Side-chain choices for a minibinder against a ferredoxin

The target is a ferredoxin from Ignavibacteriota, a member of the family of iron-sulfur electron carriers. The sequence used here may be one domain of the protein.

Target sequence: MPWIITRLCADCQDTACVKVCPVDCIYGLTVDDSNYRKQLFIHPEECINCAACEPECPWGAIFEDAATPEIFKEDIEINAKIFEAHPKEEFTTTPEPIKTHPSPEEIEENYKKWGYQK

Starting binder, 71 residues: NSEKEVLRVVRRIKFIKRKLRRKLRRNPGMSGSMRRFHRRAVEAMIIREIKAAGRRLGKKVERMLYRMFLN

Predicted complex (target, then binder):
């Protein structure tokens, strides 16, 4: 079962997950495309299912496919489709962080933004 | 069919090993413990791939892949 990054990452993008990925399969898109939120994505074919990335995300944005909350089920397909929609050259494995070390209040505010109940 | 599937497994394992080598090369300051974690995670994946190939393609293929990638 591959791991995926949900919309909880959108505009947050802490990037701690990137460092622990042994195969560098966590990517940021380097071009603008309004069909995709500004967040990181896990390549479903490159992921080796080690789970190392999940505890590293302070935003709680990373889920195993089967454990993905119902409200985020569309994100499973989105994590796959972006790599079909864009060539490899339009991705980076060294994305810039946006919001690092969020406070509990910032995390809760992000949950409310997406209607997510942990 | 069988030959095509063996080649697919070989290519995936080679690809993943190449990704690990690049990760380690690009991060020379990585701690020894993190380096060992990365190696073990990839090794576990390789073992899973080889065992799955053995179930689909037979024990002869499984032993060959073990010899090729883990010794």
């Amino acid at each position: 079962m591959p791991w995926i990054i949900t919309r909880l990452c959108a505009d947050c993008q802490d990037t701690a997950c990137v460092k622990v990925c042994p195969v560098d399969c966590i990517y940021g898109l380097t071009v603008d495309d309004s069909n995709y939120r500004k967040q990181l994505f896990i390549h479903p074919e490159e992921c080796i299912n080690c789970a190392a990335c999940e505890p590293e995300c302070p935003w709680g944005a990373i889920f195993e496919d089967a454990a993905t909350p119902e409200i985020f089920k569309e994100d499973i397909e989105i994590n796959a489709k972006i790599f079909e929609a864009h060539p490899k050259e339009e991705f980076t494995t060294t994305p810039e962080p946006i919001k690092t070390h969020p406070s509990p209040e910032e995390i809760e505010e992000n949950y409310k933004k997406w209607g997510y109940q942990k | 069919n069988s030959e095509k599937e063996v080649l697919r497994v070989v290519r995936r394992i080679k690809f993943i090993k190449r990704k690990l080598r690049r990760k380690l090369r690009r991060n020379p300051g990585m701690s020894g413990s993190m380096r060992r974690f990365h190696r073990r995670a990839v090794e576990a994946m390789i073992i899973r791939e080889i065992k799955a190939a053995g179930r689909r393609l037979g024990k002869k293929v499984e032993r060959m892949l073990y010899r090729m990638f883990l010794n």

The site is mostly loop. One target stretch runs from a helix at Val18 through Pro22, Val23 and Asp24, with Tyr27 nearby. Another runs from Glu45 and Glu46 through Ile48 to Ala52. The binder faces them with residues 12, 15, 16, 19 and 23 on its first helix and 37, 38, 45 and 48 on its second.

All structures and binding outcomes here are computed, with no measurements behind them. Each variant is built on and compared with the parent, meaning the best design so far.

In this binder, L20I with K23E is predicted to reduce binding sharply. On the parent's first helix, Leu20 only grazes target Pro22, while Lys23 forms a salt bridge with target Asp24 and hydrogen bonds to the target backbone at Val18, Lys19 and Cys21. The variant cannot be placed reliably on the target. Glutamate probably repels the aspartate and carbonyl oxygens that suit lysine, although the pair does not separate the two substitutions. The starting design stays the parent.

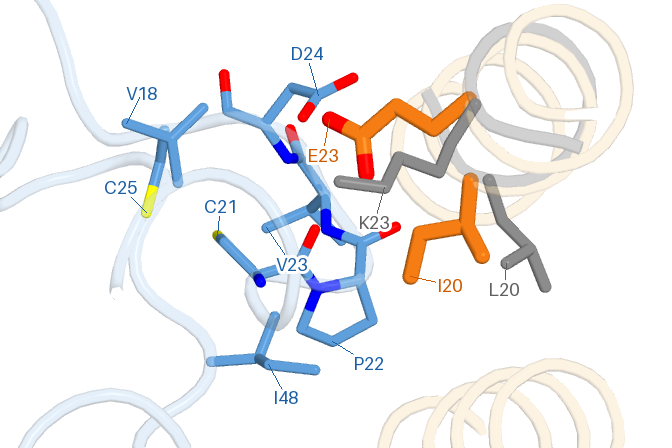
K23E and L20I are laid onto the parent's pose near target Cys21, Pro22 and Asp24, with old side chains gray, new ones orange and target residues blue. Throughout, dashed lines are the polar contacts of just the one model drawn; the text counts only contacts that most of the models share.

When you put F15H and A41V into the binder, predicted affinity falls. Binder Phe15 rests against target Glu46, and histidine keeps no lasting contact there. On the second helix, Val41 packs against target Cys50, which alanine only brushed. Binder Val42 and Met45 also gain packing, while binder Ile16 loses target Val23. The added contacts apparently do not cover the losses, and neither substitution is kept.

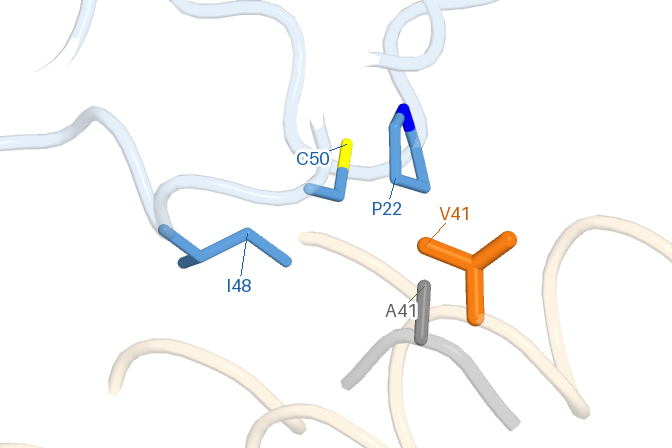
A41V is shown with target Pro22, Ile48 and Cys50.

The K19M variant is modelled as binding much more weakly than the parent. Binder Lys19 hydrogen bonds to target Tyr27 and to the backbone of target Val23 and Asp24, and forms a salt bridge with target Glu46. Methionine packs against Val23 and Glu46 but supplies none of those polar bonds. Binder Arg22 takes over the hydrogen bonds, though not the salt bridge, and binder Lys23 loses part of its hold on the target backbone. Methionine is close to lysine in shape, so the charged tip is probably what matters.

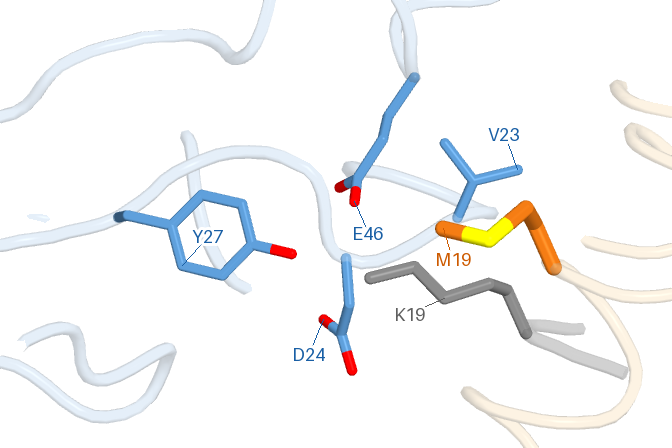
K19M is shown with target Val23, Asp24, Tyr27 and Glu46.

R48Q gets flagged for a predicted loss of affinity. Binder Arg48 reaches from the second helix to hydrogen bond with the backbone of target Ile48. Glutamine makes no consistent contact, and binder Ile16 slips off target Val23. Glutamine can donate hydrogen bonds too, but it is neutral and may be too short to do so from here.

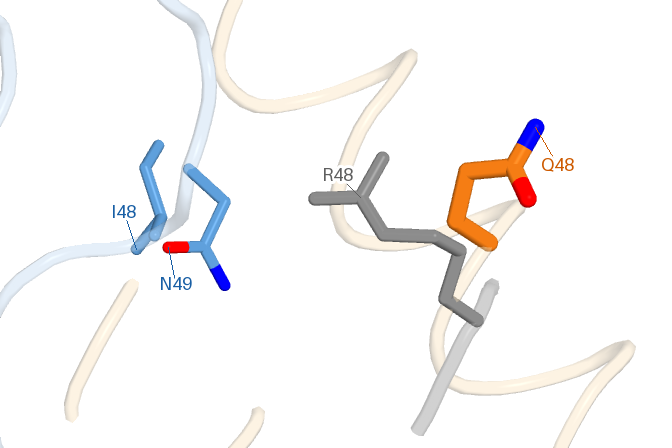
Binder R48Q is shown beside target Ile48 and Asn49.

With A41R, the binder is expected to bind less tightly. Where alanine made only glancing contact, arginine hydrogen bonds to the backbone of target Cys50 and packs against target Ala52. Meanwhile binder Lys23 trades its bonds to the backbone of target Val18 and Lys19 for packing against Cys21 and Pro22. A larger residue at 41 may shift the binder enough to spoil better contacts elsewhere.

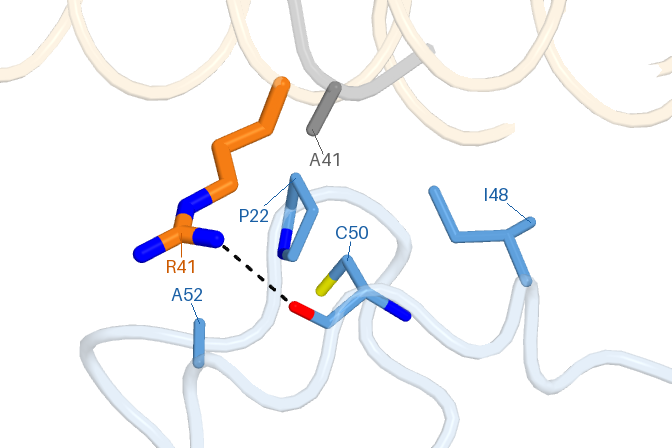
A41R is shown with target Pro22, Ile48, Cys50 and Ala52.

In this binder, R12L cuts predicted binding by a wide margin. Arg12, on the first helix, hydrogen bonds to the backbone of target Glu45 and Cys47. Leucine has no side-chain donor and finds nothing lasting to pack against. This piece of loop seems to need a long polar partner for its exposed backbone.

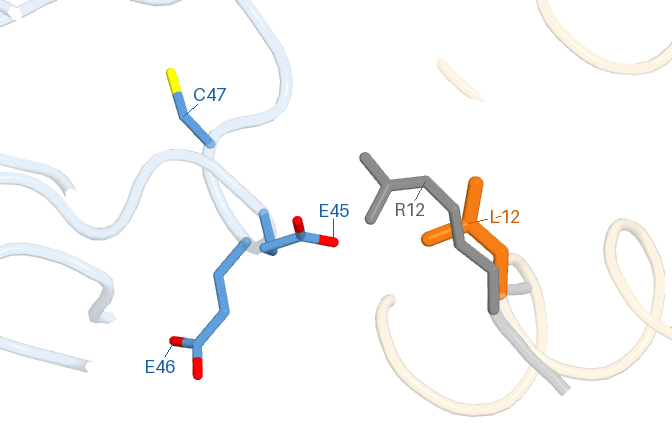
R12L is shown with target Glu45, Glu46 and Cys47.

Put K19H and K23M in together, and computed affinity drops steeply. The binder's lysines had supplied salt bridges to target Glu46 and Asp24, along with hydrogen bonds to the backbone around Pro22. No dependable bound arrangement emerges without them. Histidine is shorter and mostly uncharged, and methionine is nonpolar, so both substitutions could contribute.

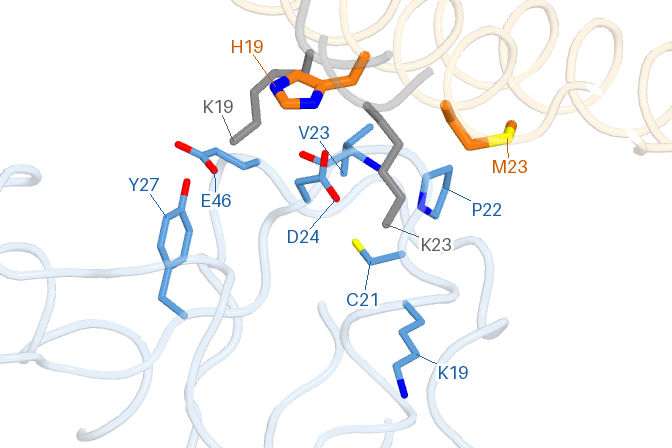
Binder K19H and K23M are shown with target Val23, Asp24, Tyr27 and Glu46.

For the K23A variant, predicted binding is far weaker than the parent's. Alanine cannot reach target Asp24 or bond to the backbone at the end of the target helix, and the binder no longer settles into a clear position. This substitution isolates binder Lys23: removing it is very costly even without introducing an opposite charge. Helix ends often expose carbonyl oxygens, a likely reason an ammonium group suits this spot.

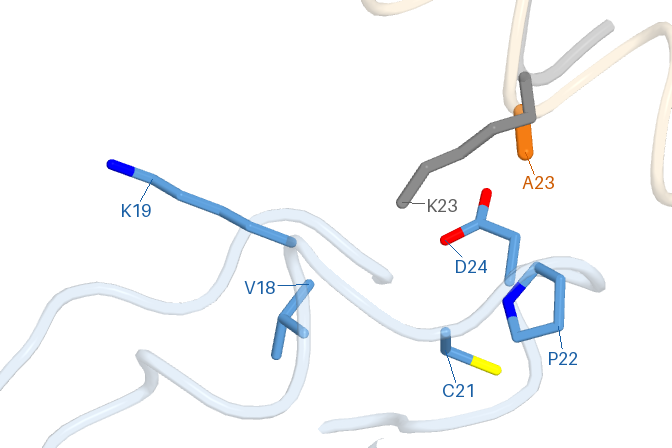
K23A is shown with target Val18, Lys19, Cys21 and Asp24.

The flag on F37Y is a predicted affinity loss. Both rings pack against target Ala52 from the binder's second helix, so the contacts do not explain why the added hydroxyl hurts. Binder Phe37 stays.

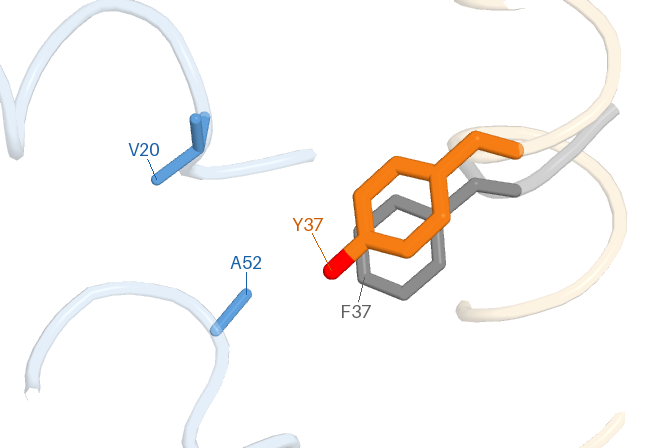
F37Y is shown with target Val20 and Ala52.

With R12N and M45E, the binder is expected to bind far less tightly. In the parent, Arg12 bonds to the target backbone and Met45 lies against target Ile48, whereas the variant has no trustworthy docked structure. Asparagine is probably too short to replace arginine, and glutamate brings negative charge to a hydrophobic contact within an acidic site. Their shares of the loss cannot be separated.

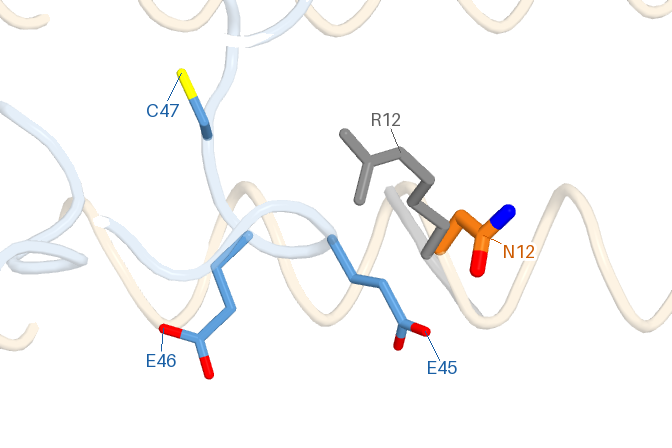
R12N is laid onto the parent's pose beside target Glu45, Glu46 and Cys47.

In this binder, V9L boosts predicted binding. Neither valine nor leucine at this first-helix position stays in touch with the target, and the new contact appears elsewhere, with binder Lys19 packing against target Asp24. Leucine favors helices more than valine does and may steady this one, but the contacts alone do not establish a cause. The V9L design becomes the parent.

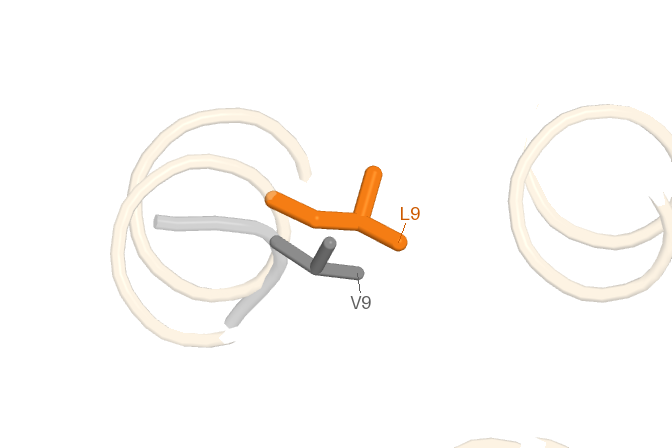
V9L is shown with no target residue close enough to draw.

When you put F15G into this new parent, modelled affinity falls a long way. The binder loses the ring that lay against target Glu46, and glycine offers no replacement. Glycine also tends to loosen helices, which may add to the cost. The earlier variant containing F15H lost the same contact, consistent with phenylalanine doing useful packing here.

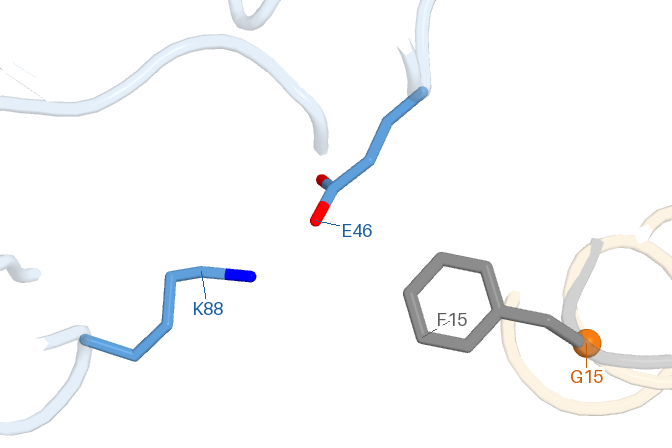
F15G is shown with target Glu46 and Lys88.

The H38I variant is predicted to bind more weakly than the parent. On the second helix, His38 covers target Val20 and Pro22, while isoleucine keeps only Pro22. Binder Ala41 gains packing against that proline, but binder Lys23 loses its bond to the backbone of target Val18. A flat ring probably spans this surface better than a branched aliphatic chain.

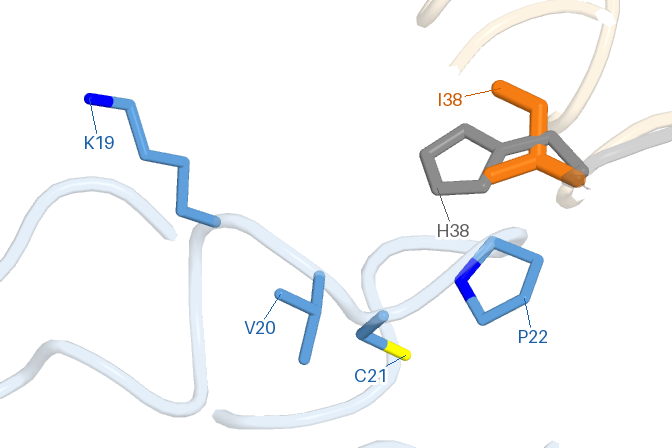
H38I is shown with target Val20, Cys21 and Pro22.

V42L is flagged for a large loss of computed affinity. Binder Val42, on the second helix, lightly touches target Pro22, Val23 and Ile48, and leucine grazes only Ile48. Binder Leu20 gains packing against Pro22, but binder Arg12 and Lys23 lose their backbone bonds to target Cys47 and Val18, respectively. The extra bulk may alter how the helices sit, so a light contact need not mean there is room to fill.

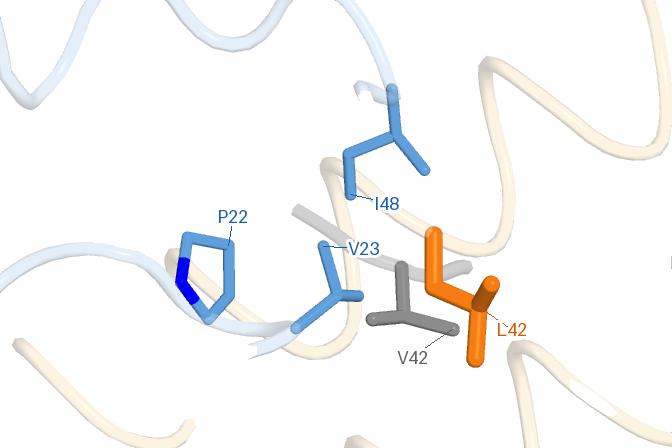
V42L is shown with target Pro22, Val23 and Ile48.

With K23R and R48K, the binder is expected to hold on much less tightly. Binder Arg23 keeps the salt bridge to target Asp24 and adds packing against Cys21 and Pro22, but lacks the bond to target Val18. Binder Lys48 fails to keep the bond to the backbone of target Ile48. Both substitutions preserve charge, which suggests that reach and hydrogen-bond geometry matter at one or both positions.

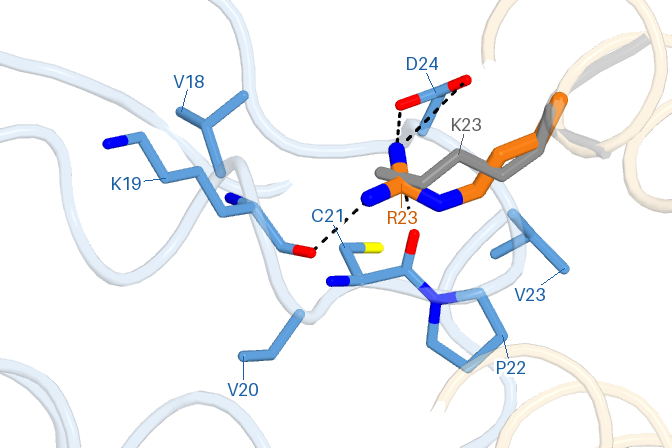
K23R is shown with the target stretch from Val18 to Asp24.

In this binder, H38F with M45F improves predicted binding. Binder Phe38 retains histidine's contacts with target Val20 and Pro22 and adds Cys21, while binder Phe45 packs against target Ile48 as methionine did. The rings plausibly cover these nonpolar patches more fully, though neither substitution is tested alone. Both join V9L in the parent.

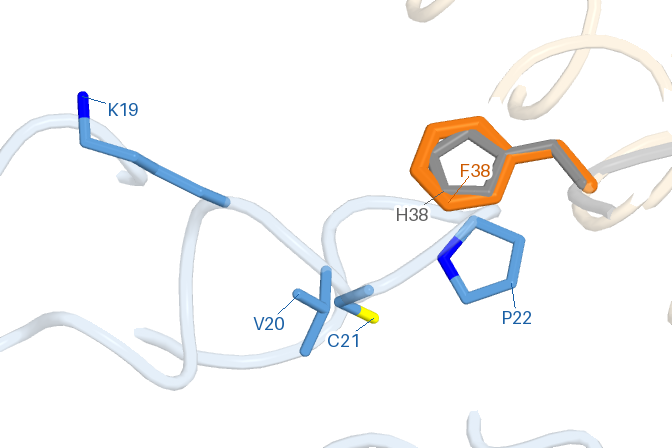
H38F is shown with target Val20, Cys21 and Pro22.

When you add K19H and F38V, predicted affinity falls sharply. In the parent, binder Lys19 sits near the like charge of target Lys88, yet maintains its hydrogen bonds and its salt bridge to target Glu46. Binder Phe38 spans target Val20 to Pro22. The variant yields no reliable complex. Losing both the charged tip and the ring is a reasonable explanation, in line with K19M and H38I, and neither substitution is kept.

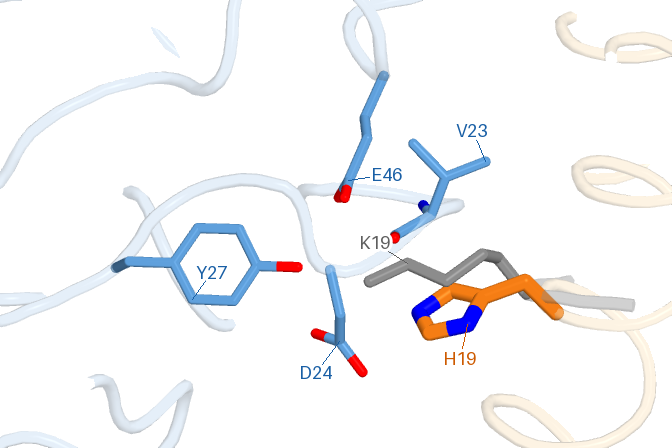
K19H is laid onto the parent's pose near target Val23, Asp24, Tyr27 and Glu46.

The best design overall carries V9L, H38F and M45F. It is predicted to bind far better than the starting design, and its interface is modelled with confidence.

Final sequence: NSEKEVLRLVRRIKFIKRKLRRKLRRNPGMSGSMRRFFRRAVEAFIIREIKAAGRRLGKKVERMLYRMFLN

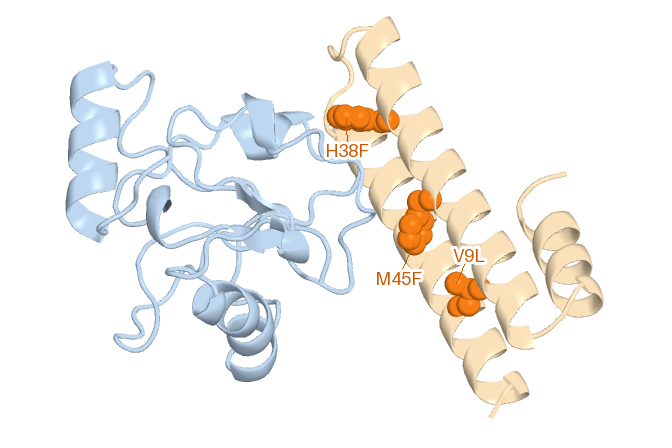
The final complex is shown with the target pale blue, the binder pale orange, and the V9L, H38F and M45F side chains as orange spheres.

The predictions favor a first binder helix with long, positive hydrogen-bond donors: Arg12 for the target backbone around Glu45, Lys19 for target Glu46, Tyr27 and the nearby backbone, and Lys23 for target Asp24 and the backbone at Val18 and Cys21. Binder Phe15 and Ile16 supply packing beside them, and leucine is preferred to valine at position 9, outside the interface.

On the second binder helix, they favor phenylalanine at 37 against target Ala52, and phenylalanines at 38 and 45, as a pair, over target Val20 to Pro22 and Ile48. Arginine at 48 reaches the target backbone, while binder positions 41 and 42 do best left small, as alanine and valine. The changes to avoid are neutralizing, reversing or shortening the positive side chains, assuming lysine and arginine are interchangeable, removing the rings at 15 or 38, adding a hydroxyl at 37, and adding bulk at 41 or 42.